Substitutions in an antibody Fv against a nuclear transport factor 2 family protein

The target is a nuclear transport factor 2 family protein from Cytophagales: MSTLEEIQLVEQRLREAMLGSNIEELDALLSDELLVTGPDGKLVGKADDLAAHRTGIVRIESMVPQETIIKILPETAVVFALMAMQGFIQDQAFAGLYRYTRVWSRQTGNWQIVAAHISPAT

The starting Fv, with VH and VL each numbered sequentially: VH: EVQLVQSGAEVKKPGSSVKVSCKASGGSLRLSSSSWVRQAPGQGLEWMGGIVTYFVQANYAQKFQGRVTITADESTSTAYMELSSLRSEDTAVYYCARARDDEPGEFIWGQGTLVTVSS VL: NFMLTQPHSVSESPGKTVTISCTRSSGSISGYYVYWYQQRPGSAPTTVIYRNNNRPSGVPDRFSGSIDSSSNSASLTISGLKTEDEADYYCQSSDVTELLKVFGGGTKLTVL

All structures and effects described here come from computation, not from experiment.

1. How does a mutant with VH Arg30Ser, Val52Ile and Ala99Pro plus VL Val96Leu compare with the starting design? VH Arg30 forms a salt bridge with target Asp40 and lies against Lys42 and Val44. VH Val52 touches target Ile89 and Gln92, VH Ala99 meets target Gln90, and VL Val96 covers target Gln86, Gly87, Phe88 and Ala93. Result: It is predicted to bind more weakly, so the start remains the incumbent. VH Ile52 adds target Phe94, VL Leu96 adds target Glu61 and VH Pro99 keeps its contact, but VH Ser30 only grazes target Lys42. Losing the long arginine may outweigh the gains, though the four effects cannot be separated.

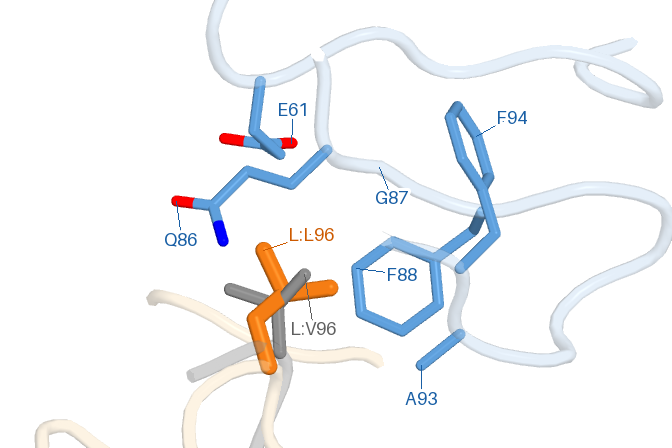
VL Val96Leu near target Glu61, Gln86 and Phe88, with the old side chain gray, the new one orange and target residues blue. Here and below, any dashes link polar atoms that lie close in one sampled model; the text counts only contacts that most of the models share.

2. Briefly, what do VH Arg30Tyr and Ser34Tyr plus VL Tyr33Phe and Lys101Arg do to binding? VH Arg30 pairs with target Asp40, and VL Tyr33 rests on target Arg59. VL Lys101 touches target Gln92, which VH Ser34 just brushes. Result: They improve it in the prediction, and this mutant becomes the incumbent. VH Tyr30 lies against target Val44 and Asp48, hydrogen bonding to the latter's backbone. VL Arg101 hydrogen bonds to target Gln92 and the Asp91 backbone, VL Phe33 stays on target Arg59, and VH Tyr34 has no lasting contact. The new hydrogen bonds plausibly help, and the old salt bridge appears replaceable.

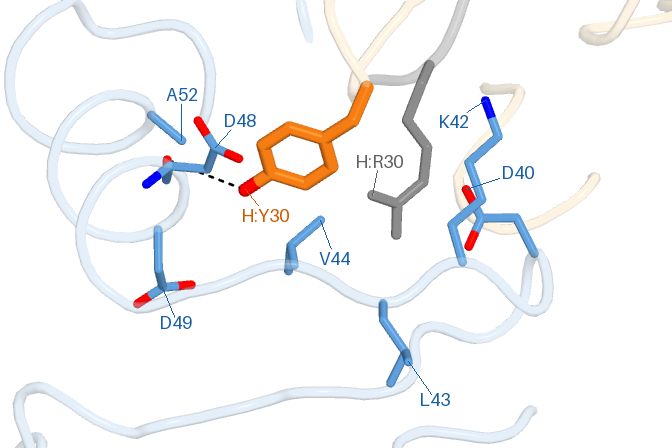
VH Arg30Tyr with target Asp40, Lys42, Val44 and Asp48.

3. What is the impact of VH Val52Met with Gln57Val? VH Val52 sits on target Ile89 and Gln92, while VH Gln57 touches target Phe94 and hydrogen bonds to Tyr98 and the Ala95 backbone. Result: Strongly negative, most likely, and the incumbent stays. VH Met52 adds target Phe94, but VH Val57 scarcely reaches the glutamine's three partners. A valine side chain cannot hydrogen bond, which is a likely cause, although the bulkier methionine may contribute.

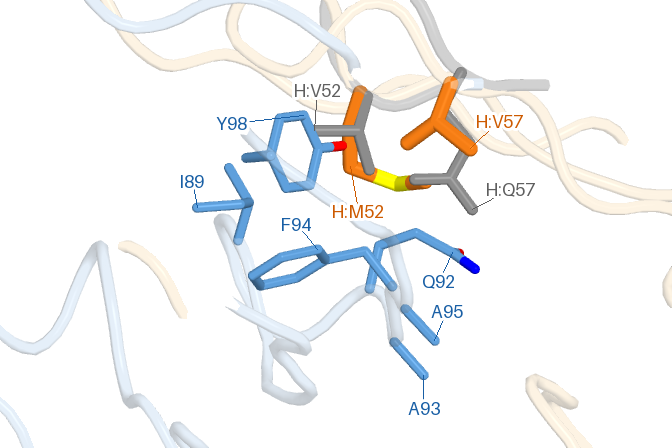
VH Val52Met and Gln57Val with target Ile89, Gln92, Phe94, Ala95 and Tyr98.

4. Does VH Phe107Leu, which replaces a CDR-H3 ring resting on target Asp91, make the Fv bind better? Result: No, predicted binding stays about the same, and the substitution is not kept. The leucine makes no stable contact, while VL Arg101 gains a hydrogen bond to the target Gln90 backbone and VH Tyr54 loses a backbone one to target Asp40. The ring's contact with a charged residue probably contributes little.

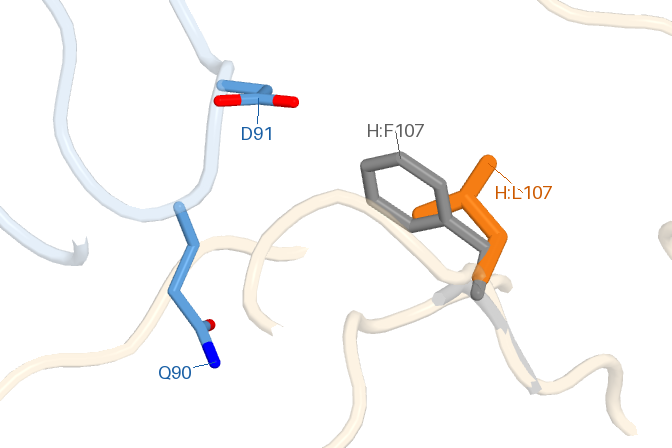
VH Phe107Leu with target Gln90 and Asp91.

5. Is VH Ser33Ala with VL Val96Ile worth making? VH Ser33 hydrogen bonds to the target Ile89 backbone and contacts Gln90 and Gln92, and VL Val96 covers the patch around target Phe88. Result: Not for binding, as no change is expected, and the incumbent stands. VH Ala33 loses the bond to target Ile89 but keeps the other two contacts. VL Ile96 trades target Ala93 for Glu61. Either both effects are small or they cancel.

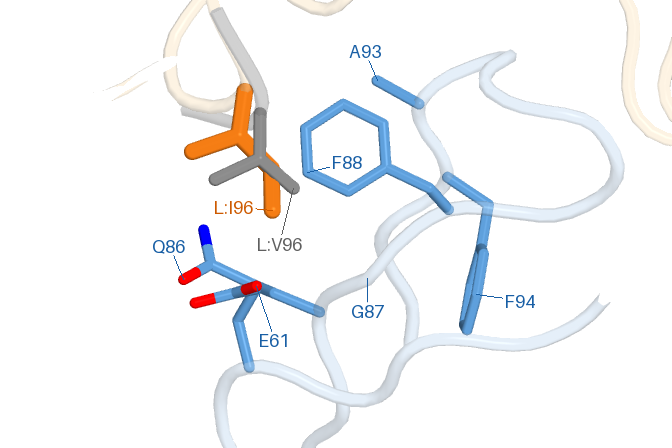
VL Val96Ile with target Glu61, Gln86, Phe88 and Ala93.

6. What is the likely effect of VH Leu29Ser with VL Val96Leu? VH Leu29, in CDR-H1, only skims target Ile57 and Gln90, while VL Val96, in CDR-L3, lies on target Gln86 to Phe88 and Ala93. Result: A gain in binding is predicted, and both substitutions join the incumbent. VL Leu96 reaches target Glu61 without giving up Ala93. VH Ser29 has no steady contact, but VH Leu31 and Asp101 gain hydrogen bonds to target Gln90, and VH Phe55 meets target Ile118. The benefit could come from a resettled CDR-H1, the leucine's reach, or both.

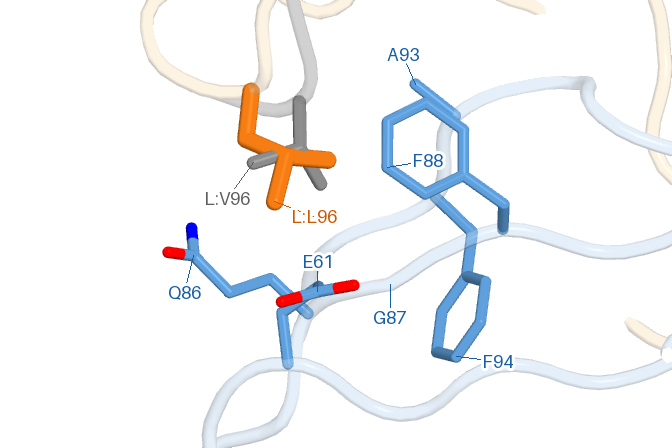
VL Val96Leu with target Glu61, Gln86, Gly87, Phe88 and Ala93.

7. How does the VL Ser94Arg mutant compare with the incumbent, whose serine only brushes target Phe88? Result: It is modelled to bind more weakly and is dropped. The arginine lies against target Phe88 and forms both a salt bridge and a backbone hydrogen bond with Asp91. However, VH Gln57 loses its bond to target Tyr98, and VH Tyr54 and Phe55 leave target Ile118. Fitting in the large side chain may shift the Fv at the expense of CDR-H2.

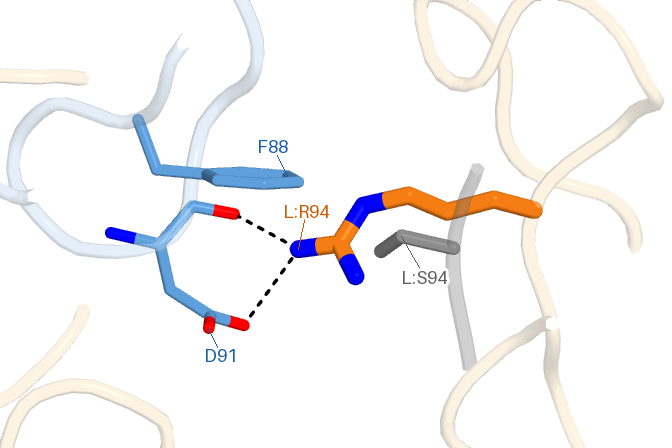
VL Ser94Arg with target Phe88 and Asp91.

8. In short, what does VL Gly31Ser, at a CDR-L1 position with no stable target contact, do to binding? Result: No effect is predicted, so the glycine stays. The serine does not engage the target either, which probably explains the indifference.

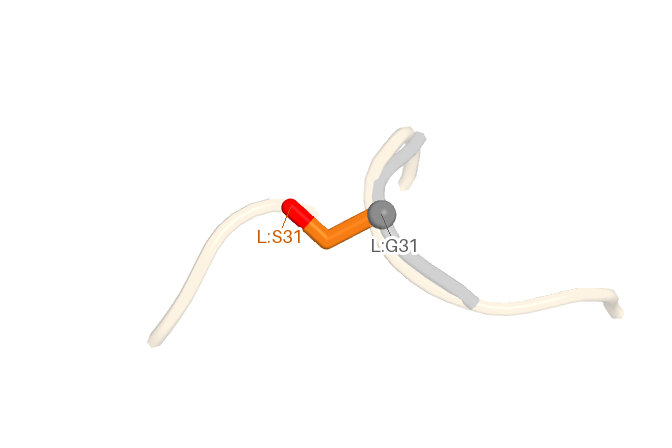
VL Gly31Ser, with no target residue close enough to draw.

9. How would you describe the impact of VH Gln57Leu with Pro104Met? VH Gln57 hydrogen bonds to target Ala95 and Tyr98, and VH Pro104 nestles against target Thr55, Gly56 and Ile57. Result: Strongly negative, by prediction, and neither is kept. VH Leu57 still touches target Phe94 but makes neither hydrogen bond, and VH Met104 only grazes target Thr55. Both mutants lacking VH Gln57 thus fare badly, which suggests that its amide matters, though each carries a second substitution.

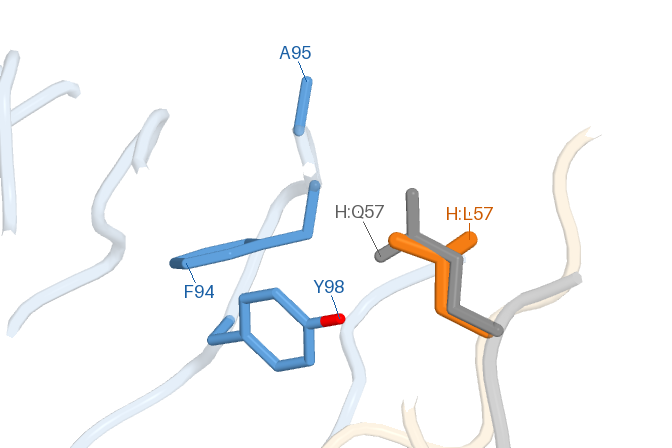
VH Gln57Leu with target Phe94, Ala95 and Tyr98.

10. Does VH Ser32Thr with VL Leu96Ile improve binding? VH Ser32 lightly touches target Ile89 and Gln90, and VL Leu96 spans target Glu61, Gln86 to Phe88, and Ala93. Result: No, computed binding is about the same, and the incumbent holds. VH Thr32 settles against target Gln90, while VL Ile96 loses target Ala93. Both changes are conservative and seem too small to matter.

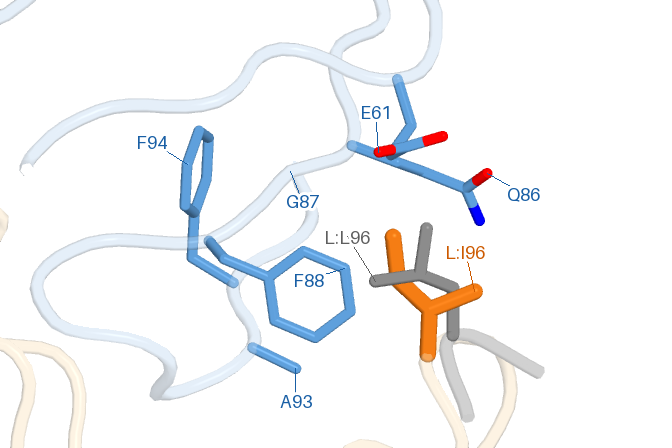
VL Leu96Ile with target Glu61, Gln86, Phe88 and Ala93.

11. Is VH Tyr54Met with VL Arg51Ser worth it? VH Tyr54 lies over target Gly38, Pro39, Asp40 and Ile118. VL Arg51 forms a salt bridge with target Asp91 and hydrogen bonds to the Gly56 backbone, but sits near the like charge of target Arg59. Result: Probably not, since binding is predicted to fall sharply, and the pair is discarded. VH Met54 retains only target Pro39, and VL Ser51 loses touch with the target. Any relief from repulsion appears small beside the lost ring packing and polar bonds.

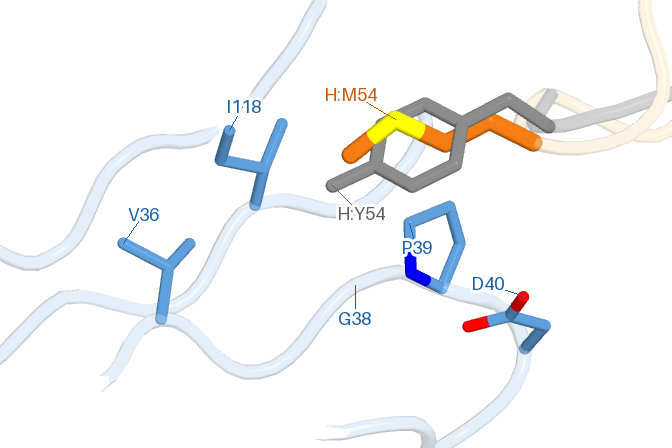
VH Tyr54Met with target Gly38, Pro39, Asp40 and Ile118.

12. What is the likely effect of VH Val56Asn, at a CDR-H2 position with no lasting target contact? Result: A predicted gain in binding, making this the new incumbent. The asparagine has no lasting contact either, so the contacts do not explain the gain. One possibility is that it suits the loop's shape better than a branched valine does.

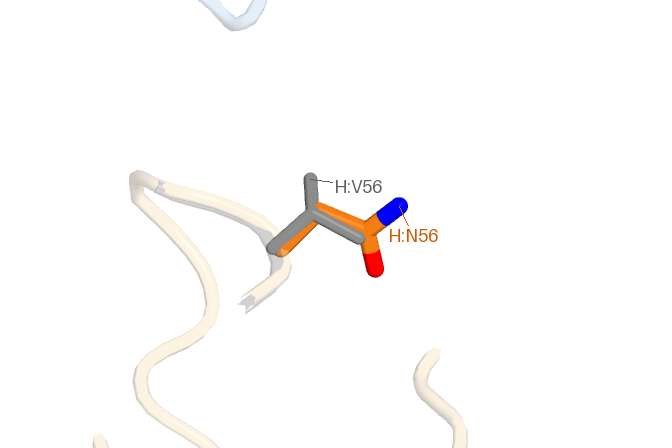
VH Val56Asn, with no target residue near enough to show.

13. How does the VH Ser33Leu mutant bind compared with the incumbent? The serine hydrogen bonds to the target Ile89 backbone, bonds to Gln90 through its own backbone, and touches Gln92. Result: It is predicted to bind more weakly, so the serine stays. The leucine rests on target Gln90 and Gln92 but makes neither bond. Hydrogen bonds from VH Ser35 to target Gln92 and from VH Asp101 to target Gln90 also vanish. Since alanine is tolerated in mutant 5, bulk is a likelier problem than the missing hydroxyl.

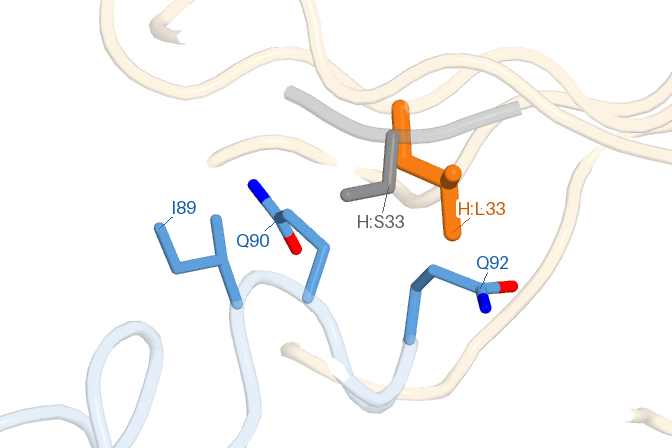
VH Ser33Leu with target Ile89, Gln90 and Gln92.

14. Briefly, what happens to binding when VH Tyr54Leu replaces the ring covering target Gly38, Pro39, Asp40 and Ile118? Result: Predicted binding is severely impaired, and the tyrosine is retained. Like the earlier methionine, leucine holds only target Pro39. This time the substitution stands alone, and it suggests that this surface needs a broad, flat side chain rather than just a hydrophobic one.

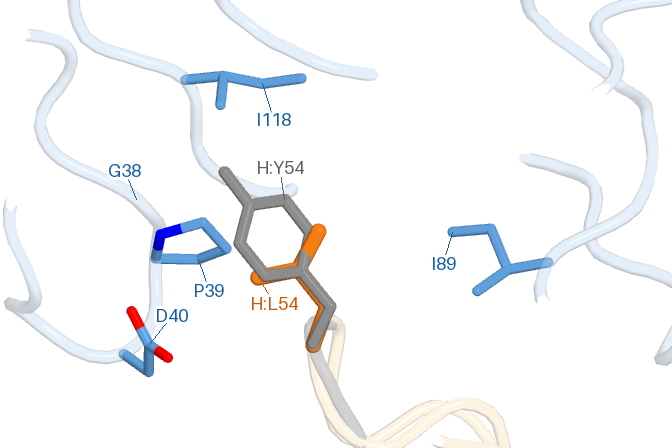
VH Tyr54Leu with target Gly38, Pro39, Asp40 and Ile118.

15. What is the impact of VL Leu96Ile by itself, where the leucine covers target Glu61, Gln86 to Phe88, and Ala93? Result: Negligible, most likely, and the incumbent is unchanged. Isoleucine keeps every contact except target Ala93, so that one appears dispensable.

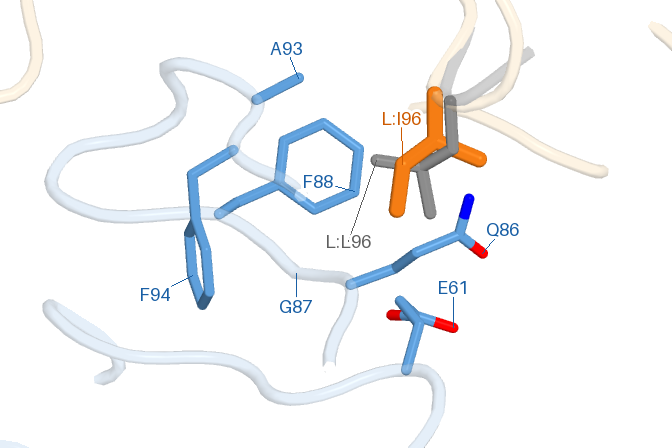
VL Leu96Ile beside target Glu61, Gly87, Phe88 and Ala93.

16. Does VH Val52Thr, replacing a valine that rests on target Ile89 and Gln92, tighten binding? Result: No, modelled binding stays about the same, and the valine remains. Threonine keeps target Gln92 but loses Ile89, while VH Glu74 gains a salt bridge with target Lys42. Its similar size and branching probably make it an adequate stand-in.

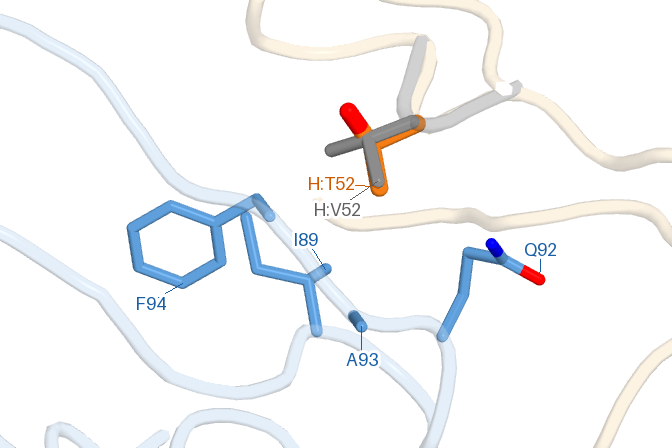
VH Val52Thr with target Ile89, Gln92 and Phe94.

The best design is mutant 12, which is predicted to bind far better than the start, with a confidently modelled interface. It carries VH Leu29Ser, Arg30Tyr, Ser34Tyr and Val56Asn, along with VL Tyr33Phe, Val96Leu and Lys101Arg.

Its sequence: VH: EVQLVQSGAEVKKPGSSVKVSCKASGGSSYLSSYSWVRQAPGQGLEWMGGIVTYFNQANYAQKFQGRVTITADESTSTAYMELSSLRSEDTAVYYCARARDDEPGEFIWGQGTLVTVSS VL: NFMLTQPHSVSESPGKTVTISCTRSSGSISGYFVYWYQQRPGSAPTTVIYRNNNRPSGVPDRFSGSIDSSSNSASLTISGLKTEDEADYYCQSSDLTELLRVFGGGTKLTVL

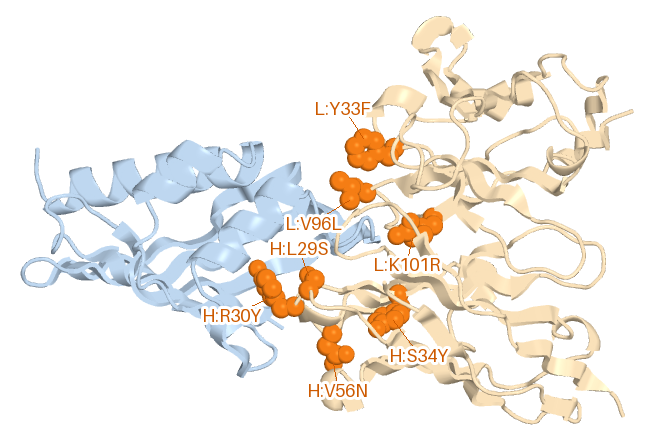
The final complex, with the target pale blue, the binder pale orange and side chains that differ from the start as orange spheres.

The predictions favor a binder that surrounds the target's Gln90, Asp91 and Gln92 with polar partners, here VH Ser33, Ser35 and Asp101 and VL Tyr35, Arg51 and Arg101. They also favor aromatic cover for target Pro39 and Ile118, supplied by VH Tyr54 and Phe55, with the clearest evidence for the tyrosine. Mutants with several substitutions suggest keeping a hydrogen-bonding glutamine at VH 57, a compact proline at VH 104 and the arginine at VL 51 that pairs with target Asp91.

Tyrosine at VH 30 belongs to a favored combination, and asparagine is preferred to valine at VH 56 despite making no steady contact. There is latitude at VL 96, for leucine or isoleucine, and at VH 52, for valine or threonine. The predictions argue against aliphatic side chains at VH 54 and probably VH 57, a bulky one at VH 33, and arginine at VL 94, where a new salt bridge comes with lost contacts elsewhere.